Tuning an antibody against a bacterial glyoxalase-family protein

The target was a bacterial protein of the glyoxalase/bleomycin resistance protein/dioxygenase family. Its site centered on a helix with acidic residues at one end, hydrophobic ones in the middle and serines at the other end.

Target sequence: MKVLRIVANIETADPLAAKVFYQDILGLDILMDHGWISTFGSNQSMPVQVSFASEGGSGTPVPGLSIEVDDVDEVFVAMSSSAFEVIYGPADETWGVRRFYVRDPFGTVVNILSHRPGDQKSSRSGTVARRRPSLQRR

Starting antibody Fv: VH: EVQLVESGGGLVQPGRSLKLSCLASGSSLSDLYMKWIRQAPGKGLEWVASISGSLGRPYYADTVKGRFTISRDNARNTLYLQMTSLRSEDTALYYCAAIDLRSTYGQIDFWGPGTVVTVSS VL: EIVLTQSPTTMAASPGEKVTLNCLASSSIAYITWYQQKSGASPKLWIYGNSKLASGVPNRFSGSGSGTSYSLAISSMEAEDVATYYCLHSKVSRLLTFGAGTKLELK

Predicted complex (target, then binder):
């Protein structure tokens, strides 16, 4: 048996209210729309995963959703320009990401992040062997 | 206060190359989302290229992709635009512009005075 | 891709007149930004987030709109308001789109 996919569900009376935040800014496409549910996605591939956290890192709360993008600064500019509430950051974190928190149209706190390519390949001596779960926070 | 000053404009023949510079002061380039925006004589504003702050990712308008290269030197606090295969339609006043990523409204709020590029046979 | 169409191309107004400048997007967008450019000067941020005035912008200016239709208004024209006004929209990882501008002149 294999787990093939994990999808987060966000409760709302109006699924298409997601469009500005998730499609117009984040560039996700509507993959499915049955009226009572809409699924937004991209053609990017990743290993199937889910995270469990006791803290958000850097003194922040645990976000409801983490979204990795290729350019967090571009997303920050678009979210601020659209008057979405930025709660934390942008900030460079010691575990090799640049991120900010923003509230989506439904009240969900979303962690938007990019991995810093040089930092992600960091030295063999310090970063591979003893990372605490909170330092790998996304 | 962020201040931007462009240099390196001039008169060049079609097919030749030119490199523009933009010196920033009042902020580190890593805190700025930097852009090149041009204005042809008597015309409107046109985006040319951008480079993101901490990540340094470049973006280009289709009209310049493959011919222009945006880059920066964080130690010198200087943004560059390397222009090659110049055409008459590249004739414009070239502005260096910035978004301060520390600000709360994410807008292009800082502009240099511009440097003039004229491409003429 | 978004196209911004500004109208009118040129407008003249007498001191004290109400002025309205329009920016039409080719499809629905969430926000517009306005820039003022005086002759011989760099553009200045004027209105952002559709309706918020940039620092130092007089209260006679206002912005409004939603969807595809946006406007900048001046409640009472003054000589210092003579400029070209540009609307701007930015898509993430794509294009900054400027309108062609509206030149506002004193009648």
């Amino acid at each position: 048996m294999k787990v093939l996919r994990i999808v987060a569900n966000i409760e709302t009376a109006d699924p298409l209210a997601a469009k500005v935040f998730y499609q117009d800014i984040l560039g996700l496409d509507i993959l499915m729309d049955h009226g009572w549910i809409s699924t937004f996605g991209s053609n990017q591939s990743m290993p199937v995963q889910v995270s469990f956290a006791s803290e958000g890192g850097s003194g922040t709360p645990v976000p409801g959703l983490s979204i990795e993008v290729d350019d967090v600064d571009e997303v920050f500019v678009a979210m601020s320009s659209s008057a979405f509430e930025v709660i934390y950051g942008p900030a460079d974190e010691t575990w090799g990401v640049r991120r900010f928190y923003v509230r989506d149209p439904f009240g969900t706190v979303v962690n938007i992040l990019s991995h810093r390519p040089g930092d992600q390949k960091s030295s063999r001596s310090g970063t591979v062997a003893r990372r605490r779960p909170s330092l790998q926070r996304r | 206060e962020v201040q931007l000053v462009e240099s390196g404009g001039g008169l060049v023949q079609p097919g030749r190359s030119l490199k523009l510079s933009c010196l920033a002061s009042g902020s580190s380039l890593s805190d700025l989302y930097m852009k090149w925006i041009r204005q042809a004589p008597g015309k409107g504003l046109e985006w040319v290229a951008s480079i993101s702050g901490s990540l340094g990712r470049p973006y280009y308008a289709d009209t310049v992709k493959g011919r222009f290269t945006i880059s920066r030197d964080n130690a010198r606090n200087t943004l560059y635009l390397q222009m090659t295969s110049l055409r008459s339609e590249d004739t414009a006043l070239y502005y260096c512009a910035a978004i301060d990523l520390r600000s709360t409204y994410g807008q292009i709020d800082f502009w240099g005075p511009g440097t003039v590029v004229t491409v003429s046979s | 891709e978004i196209v911004l169409t500004q109208s009118p191309t040129t407008m003249a107004a007498s001191p004290g007149e109400k002025v309205t400048l329009n920016c039409l997007a080719s499809s629905s967008i969430a926000y517009i930004t306005w820039y003022q450019q005086k002759s011989g000067a760099s553009p200045k941020l004027w209105i952002y987030g559709n309706s918020k005035l940039a620092s130092g912008v007089p209260n006679r200016f206002s912005g409004s709109g939603s969807g595809t239709s946006y406007s900048l208004a001046i409640s009472s024209m003054e000589a210092e308001d003579v400029a070209t006004y540009y609307c701007l929209h930015s898509k993430v990882s794509r294009l900054l789109t400027f309108g062609a501008g509206t030149k506002l002149e004193l009648k």

All structures and binding effects here were computed, not measured, and may be mistaken. Numbering runs sequentially along each chain, and residues without a heavy-chain or light-chain label are the target's. A script made each candidate from the baseline, the best design so far, which was also its point of comparison.

Candidate 1 swapped L to F at heavy-chain position 29 and L to R at heavy-chain position 55. The pair was predicted to be neutral, so the baseline stayed. Neither residue at position 29 made steady contact with the target. The arginine lay against P117 where the leucine had met D71, and hydrogen bonds gained and lost elsewhere may have balanced out.

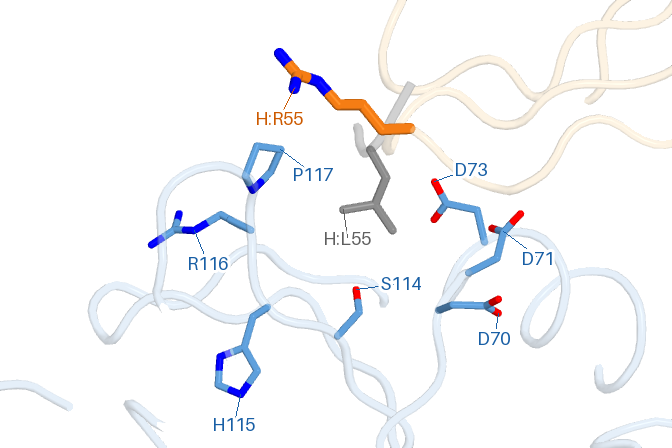
L to R at heavy-chain position 55 near D71 and P117, with the old side chain gray, the new one orange and target residues blue. Here and below, any dashes link polar atoms that lie close in one sampled model; only those that persist from model to model count as bonds in the text.

Candidate 2 swapped Y to D at heavy-chain position 33 and S to Y at heavy-chain position 54, and was expected to reduce affinity sharply. The original tyrosine had touched D73 and hydrogen-bonded to E74, while the serine had rested on R98. The variant could not be placed reliably, though an aspartate beside two target acids would plausibly be repelled.

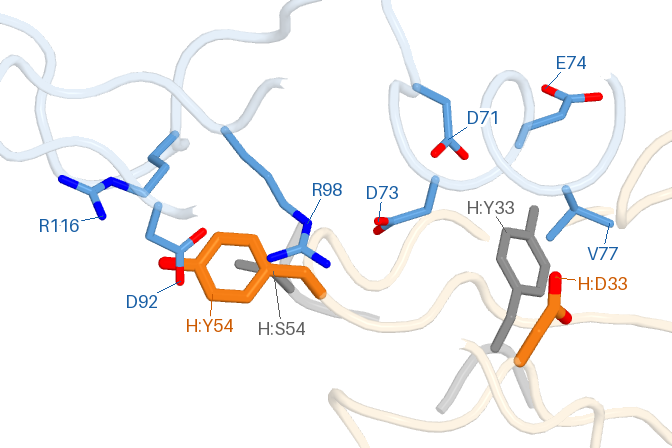
Heavy-chain Y to D at position 33 and S to Y at position 54, with D73, E74 and R98.

Candidate 3, with Y to T at heavy-chain position 33 and Q to Y at heavy-chain position 107, was predicted to be deleterious. It removed side chains that had hydrogen-bonded to E74 and S81, respectively. That may have loosened both ends of the helix, but the new binding arrangement was too uncertain to tell.

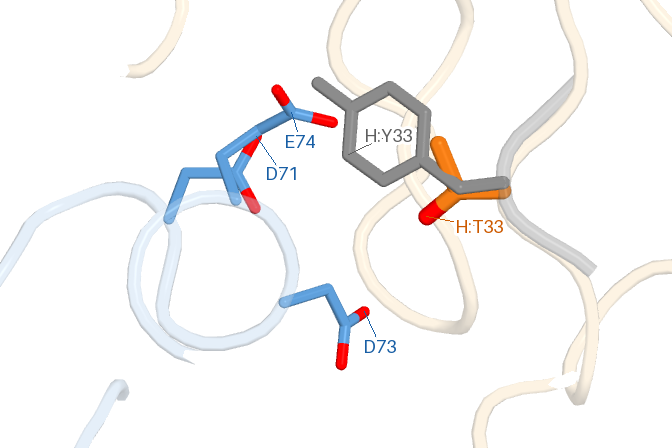
Y to T at heavy-chain position 33, with D71, D73 and E74.

Candidate 4 swapped L to I at heavy-chain position 55 and I to V at heavy-chain position 99. The modelled interaction got much stronger, and both swaps entered the baseline. Leucine had reached only D71, whereas isoleucine nestled against D71, V72 and R98, perhaps because branching nearer the backbone suited that surface. The shorter valine kept only a faint contact with V77. Nearby, heavy-chain S52 gained a hydrogen bond to D73, and heavy-chain R57 traded its bond to the D70 backbone for a salt bridge with that residue. Neither swap was tested alone.

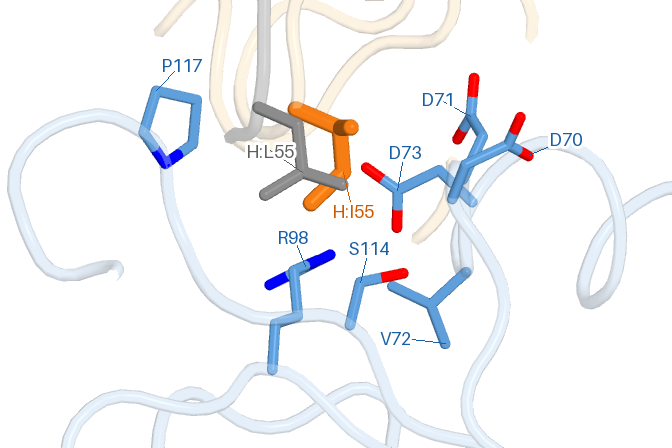
L to I at heavy-chain position 55, with D71, V72 and R98.

Candidate 5 combined Y to M at heavy-chain position 59 with S to D at light-chain position 90, and was expected to hurt badly. The tyrosine had lain against D71 and E74, hydrogen-bonding to D71. Methionine, lacking a hydroxyl, merely grazed E74. The aspartate lost the serine's backbone hydrogen bond to S81 and put a charge beside hydrophobic V77, probably a poor match.

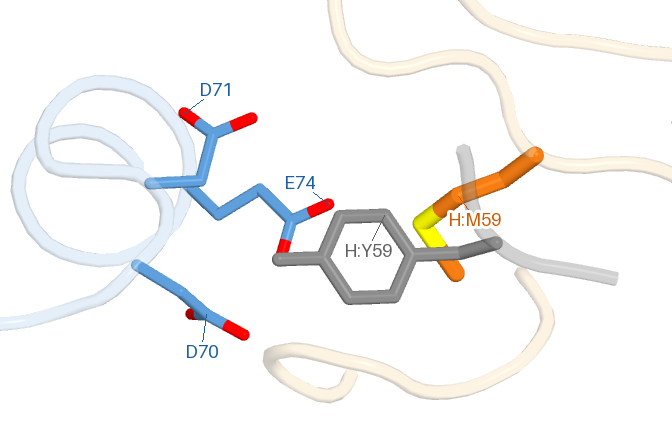
Y to M at heavy-chain position 59, with D70, D71 and E74.

Candidate 6 swapped S to Y at light-chain position 90 and K to V at light-chain position 91. It was expected to enhance affinity and became the baseline. The serine's backbone hydrogen bond to S81 gave way to tyrosine resting on V77, and the lysine's salt bridge with D24 to valine against I25. Covering these hydrophobic residues may have been worth more than polar bonds that compete with water. Heavy-chain T104 also reached V86, and light-chain Y31 gained a hydrogen bond to the S82 backbone.

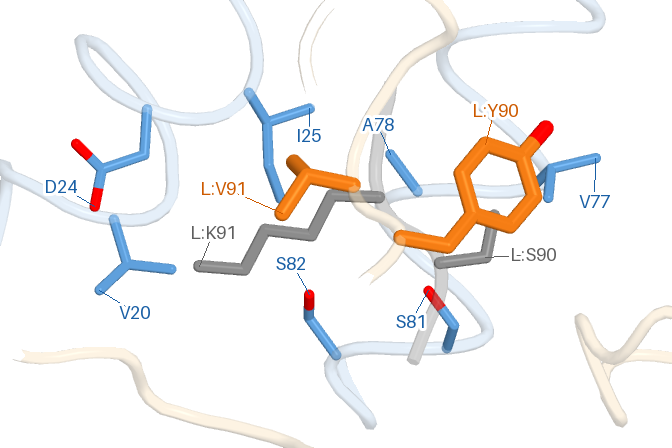
Light-chain S to Y at position 90 and K to V at position 91, with D24, I25, V77 and S81.

Candidate 7 carried T to V at heavy-chain position 104 and Y to R at light-chain position 90. The modelled interaction got far weaker. Threonine had sat against F76 and V86, but the similarly sized valine only brushed F76 and S80. Arginine still met V77, though a flexible, charged side chain may have covered it less well than a ring.

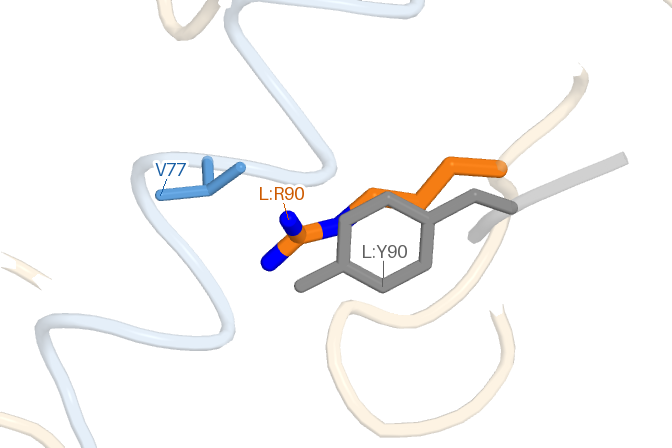
Y to R at light-chain position 90, with V77.

Candidate 8 swapped Y to L at light-chain position 31 and L to Y at light-chain position 95. Predicted binding was essentially unchanged, and neither swap was kept. The new leucine still leaned on S82 without the tyrosine's hydrogen bond, suggesting that bond was dispensable. Both residues at position 95 only skimmed D24.

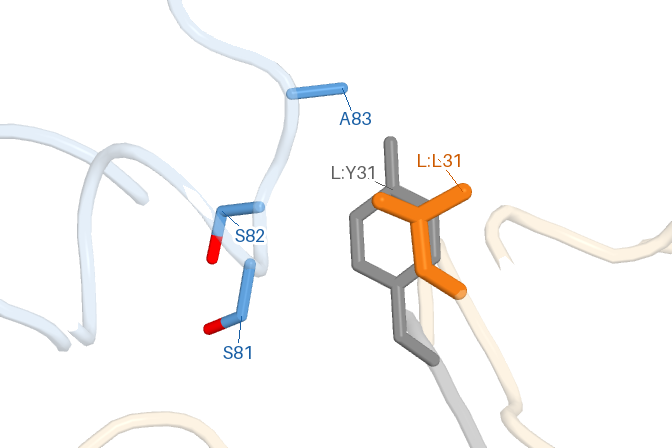
Y to L at light-chain position 31, with S81, S82 and A83.

Candidate 9 paired I to L at heavy-chain position 55 with L to Y at light-chain position 96, and was predicted to be strongly deleterious. Leucine kept D71 and picked up S114, but gave up V72, D73 and R98. This pointed again to isoleucine's shape, although light-chain position 96, with no lasting target contact in either form, could have acted indirectly.

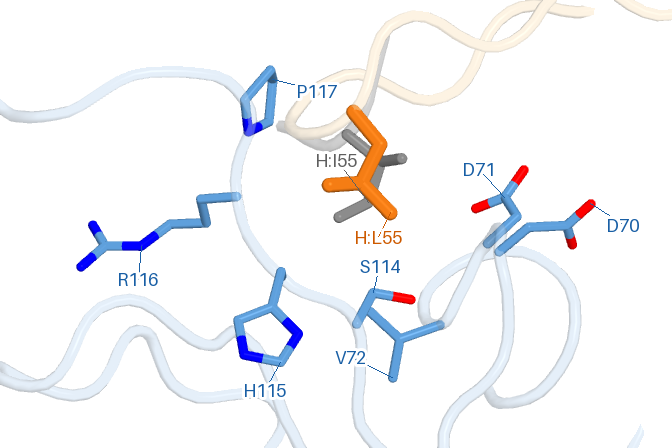
I to L at heavy-chain position 55, with D71, V72 and S114.

Candidate 10 swapped Y to W at heavy-chain position 33 and S to D at heavy-chain position 103. A large drop in affinity was expected. The tyrosine had bonded to E74 and touched V77, while the serine had hardly reached F76. No dependable complex emerged, so crowding by tryptophan and repulsion of the added acid remained guesses.

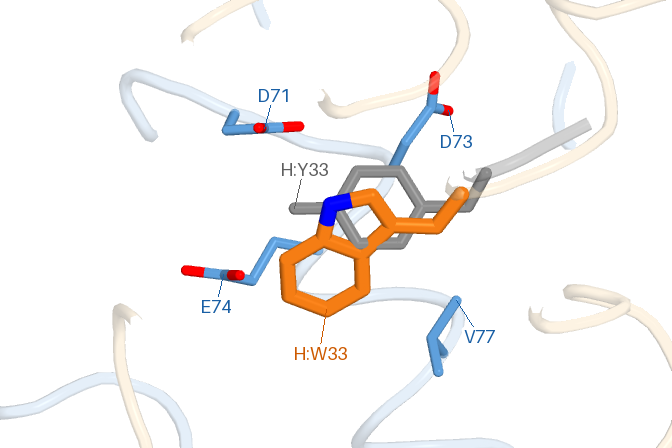
Y to W at heavy-chain position 33, overlaid on the baseline's pose, with D73, E74 and V77.

Candidate 11, with I to G at heavy-chain position 55 and V to K at light-chain position 91, was expected to hurt considerably. Having no side chain, glycine kept only a glancing contact with D73 where isoleucine had filled the space between D71 and R98. Lysine left I25 and restored the D24 salt bridge, which apparently could not offset the lost packing.

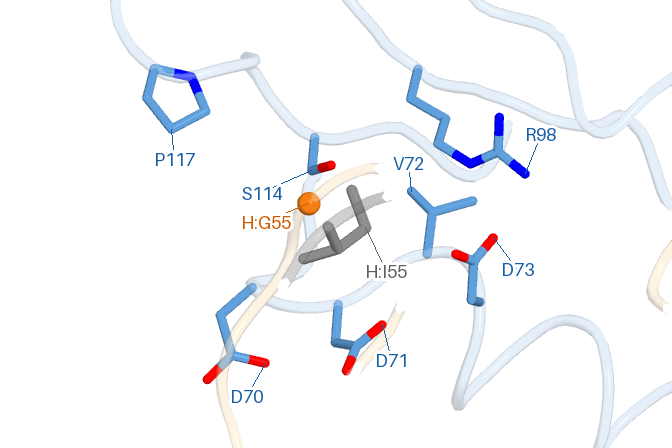
I to G at heavy-chain position 55, with D71, V72, D73 and R98.

Candidate 12 swapped V to Y at light-chain position 91 and R to G at light-chain position 94. The modelled interaction weakened greatly. Tyrosine, possibly too large for valine's spot on I25, only grazed E74. The arginine had held no steady contact, and glycine added a backbone hydrogen bond to E74, but light-chain V92 lost its hold there. A more flexible loop may have contributed.

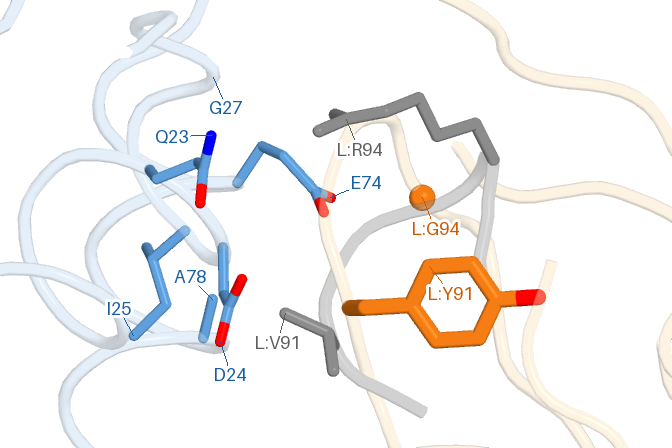
Light-chain V to Y at position 91 and R to G at position 94, with D24, I25 and E74.

Candidate 13 introduced Y to R at heavy-chain position 33 and R to W at heavy-chain position 57, and was predicted to be highly deleterious. The new arginine formed a salt bridge with D71 but lacked tyrosine's hydrogen bond to E74. Tryptophan touched D70 without the former salt bridge, and the antibody shifted on the target. New charge pairs seemed a poor substitute for the original geometry.

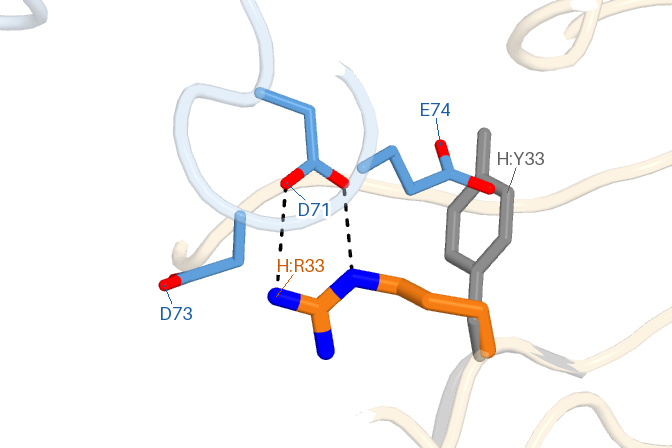
Y to R at heavy-chain position 33, with the baseline overlaid on the candidate's pose beside D71, D73 and E74.

Candidate 14 swapped L to F at heavy-chain position 101 and V to I at light-chain position 92. Together they were expected to reduce affinity steeply. The leucine had fitted against D73 and F76, and the valine against E74. Both replacements were larger and may not have had room, but the model gave no trustworthy placement to check.

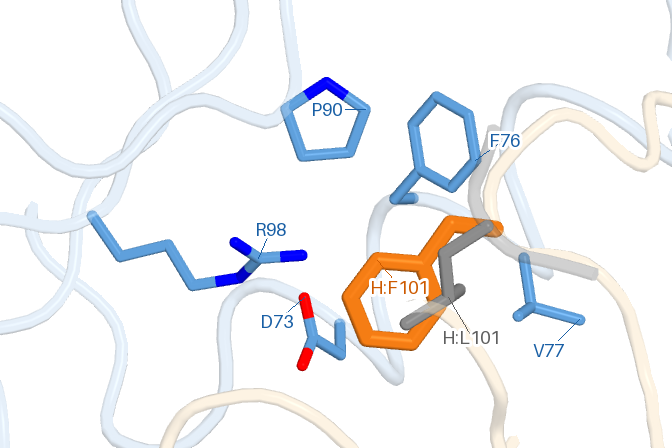
L to F at heavy-chain position 101, overlaid on the baseline's pose, with D73, F76 and V77.

Candidate 15 carried V to T at light-chain position 92 and R to Q at light-chain position 94, and the modelled interaction got much weaker. Threonine resembles valine in shape but is more polar, and it only skimmed E74 and A78 where valine had pressed on E74. Glutamine added just a faint touch on E74. Contacts with D73, V77 and V86 were also lost, suggesting a wider loosening.

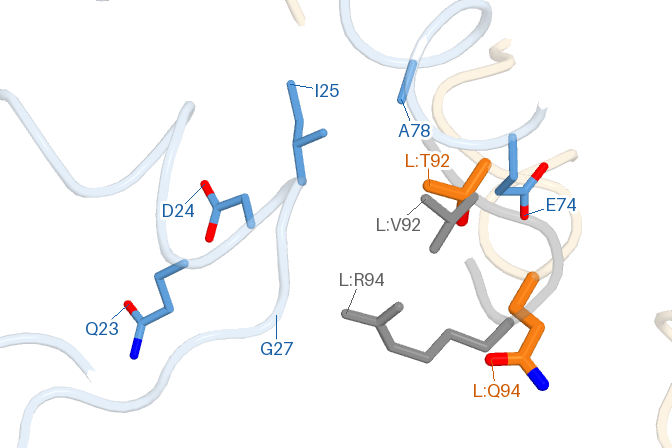
Light-chain V to T at position 92 and R to Q at position 94, with E74 and A78.

Candidate 16 swapped S to D at heavy-chain position 54 and Y to E at light-chain position 31, and was expected to hurt severely. The serine had rested on R98. Aspartate gained a salt bridge with R116 and a backbone hydrogen bond to D73, but sat close to D92, which probably repelled it. Glutamate lost tyrosine's hold on S82 and scarcely met that end of the helix.

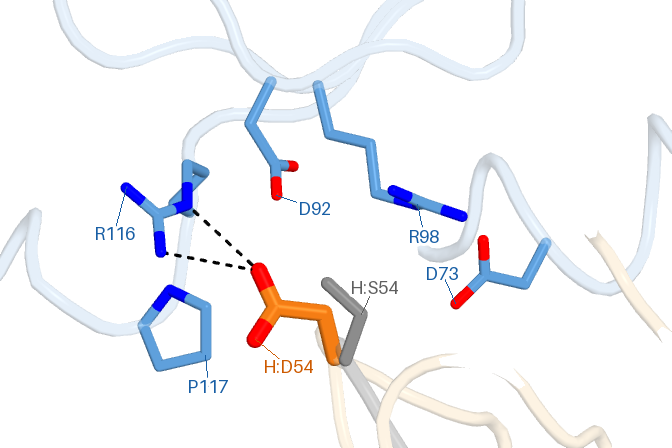
S to D at heavy-chain position 54, with D92, R98 and R116.

The best design overall was candidate 6, predicted to bind far better than the start, with a confidently modelled interface. Its four changes were heavy-chain I55 and V99 and light-chain Y90 and V91.

Final sequence: VH: EVQLVESGGGLVQPGRSLKLSCLASGSSLSDLYMKWIRQAPGKGLEWVASISGSIGRPYYADTVKGRFTISRDNARNTLYLQMTSLRSEDTALYYCAAVDLRSTYGQIDFWGPGTVVTVSS VL: EIVLTQSPTTMAASPGEKVTLNCLASSSIAYITWYQQKSGASPKLWIYGNSKLASGVPNRFSGSGSGTSYSLAISSMEAEDVATYYCLHYVVSRLLTFGAGTKLELK

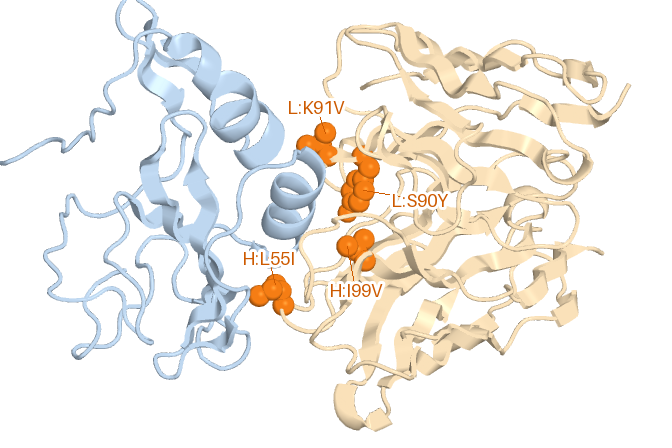
The final complex, with the target pale blue, the antibody pale orange and side chains that differ from the start as orange spheres.

At the acidic end of the site, the predictions favored well-placed hydrogen-bond donors and a positive charge: heavy-chain Y33 for E74, heavy-chain S52 for D73, heavy-chain Y59 for D71 and heavy-chain R57 for D70. Beside them, they favored the branched heavy-chain I55 against V72 and R98. Farther along, they preferred close packing, with heavy-chain L101 and T104 on F76, heavy-chain V99 and the light-chain Y90 ring on V77, and compact light-chain V91 and V92 on I25 and E74. Light-chain position 31 accepted tyrosine or leucine against S82.

The predictions argued against replacing heavy-chain Y33, adding acids near this already acidic site, and making the small hydrophobic contacts bulkier or more polar, even when a new salt bridge appeared. Because the swaps always came in pairs, each of these single-position preferences remained an inference.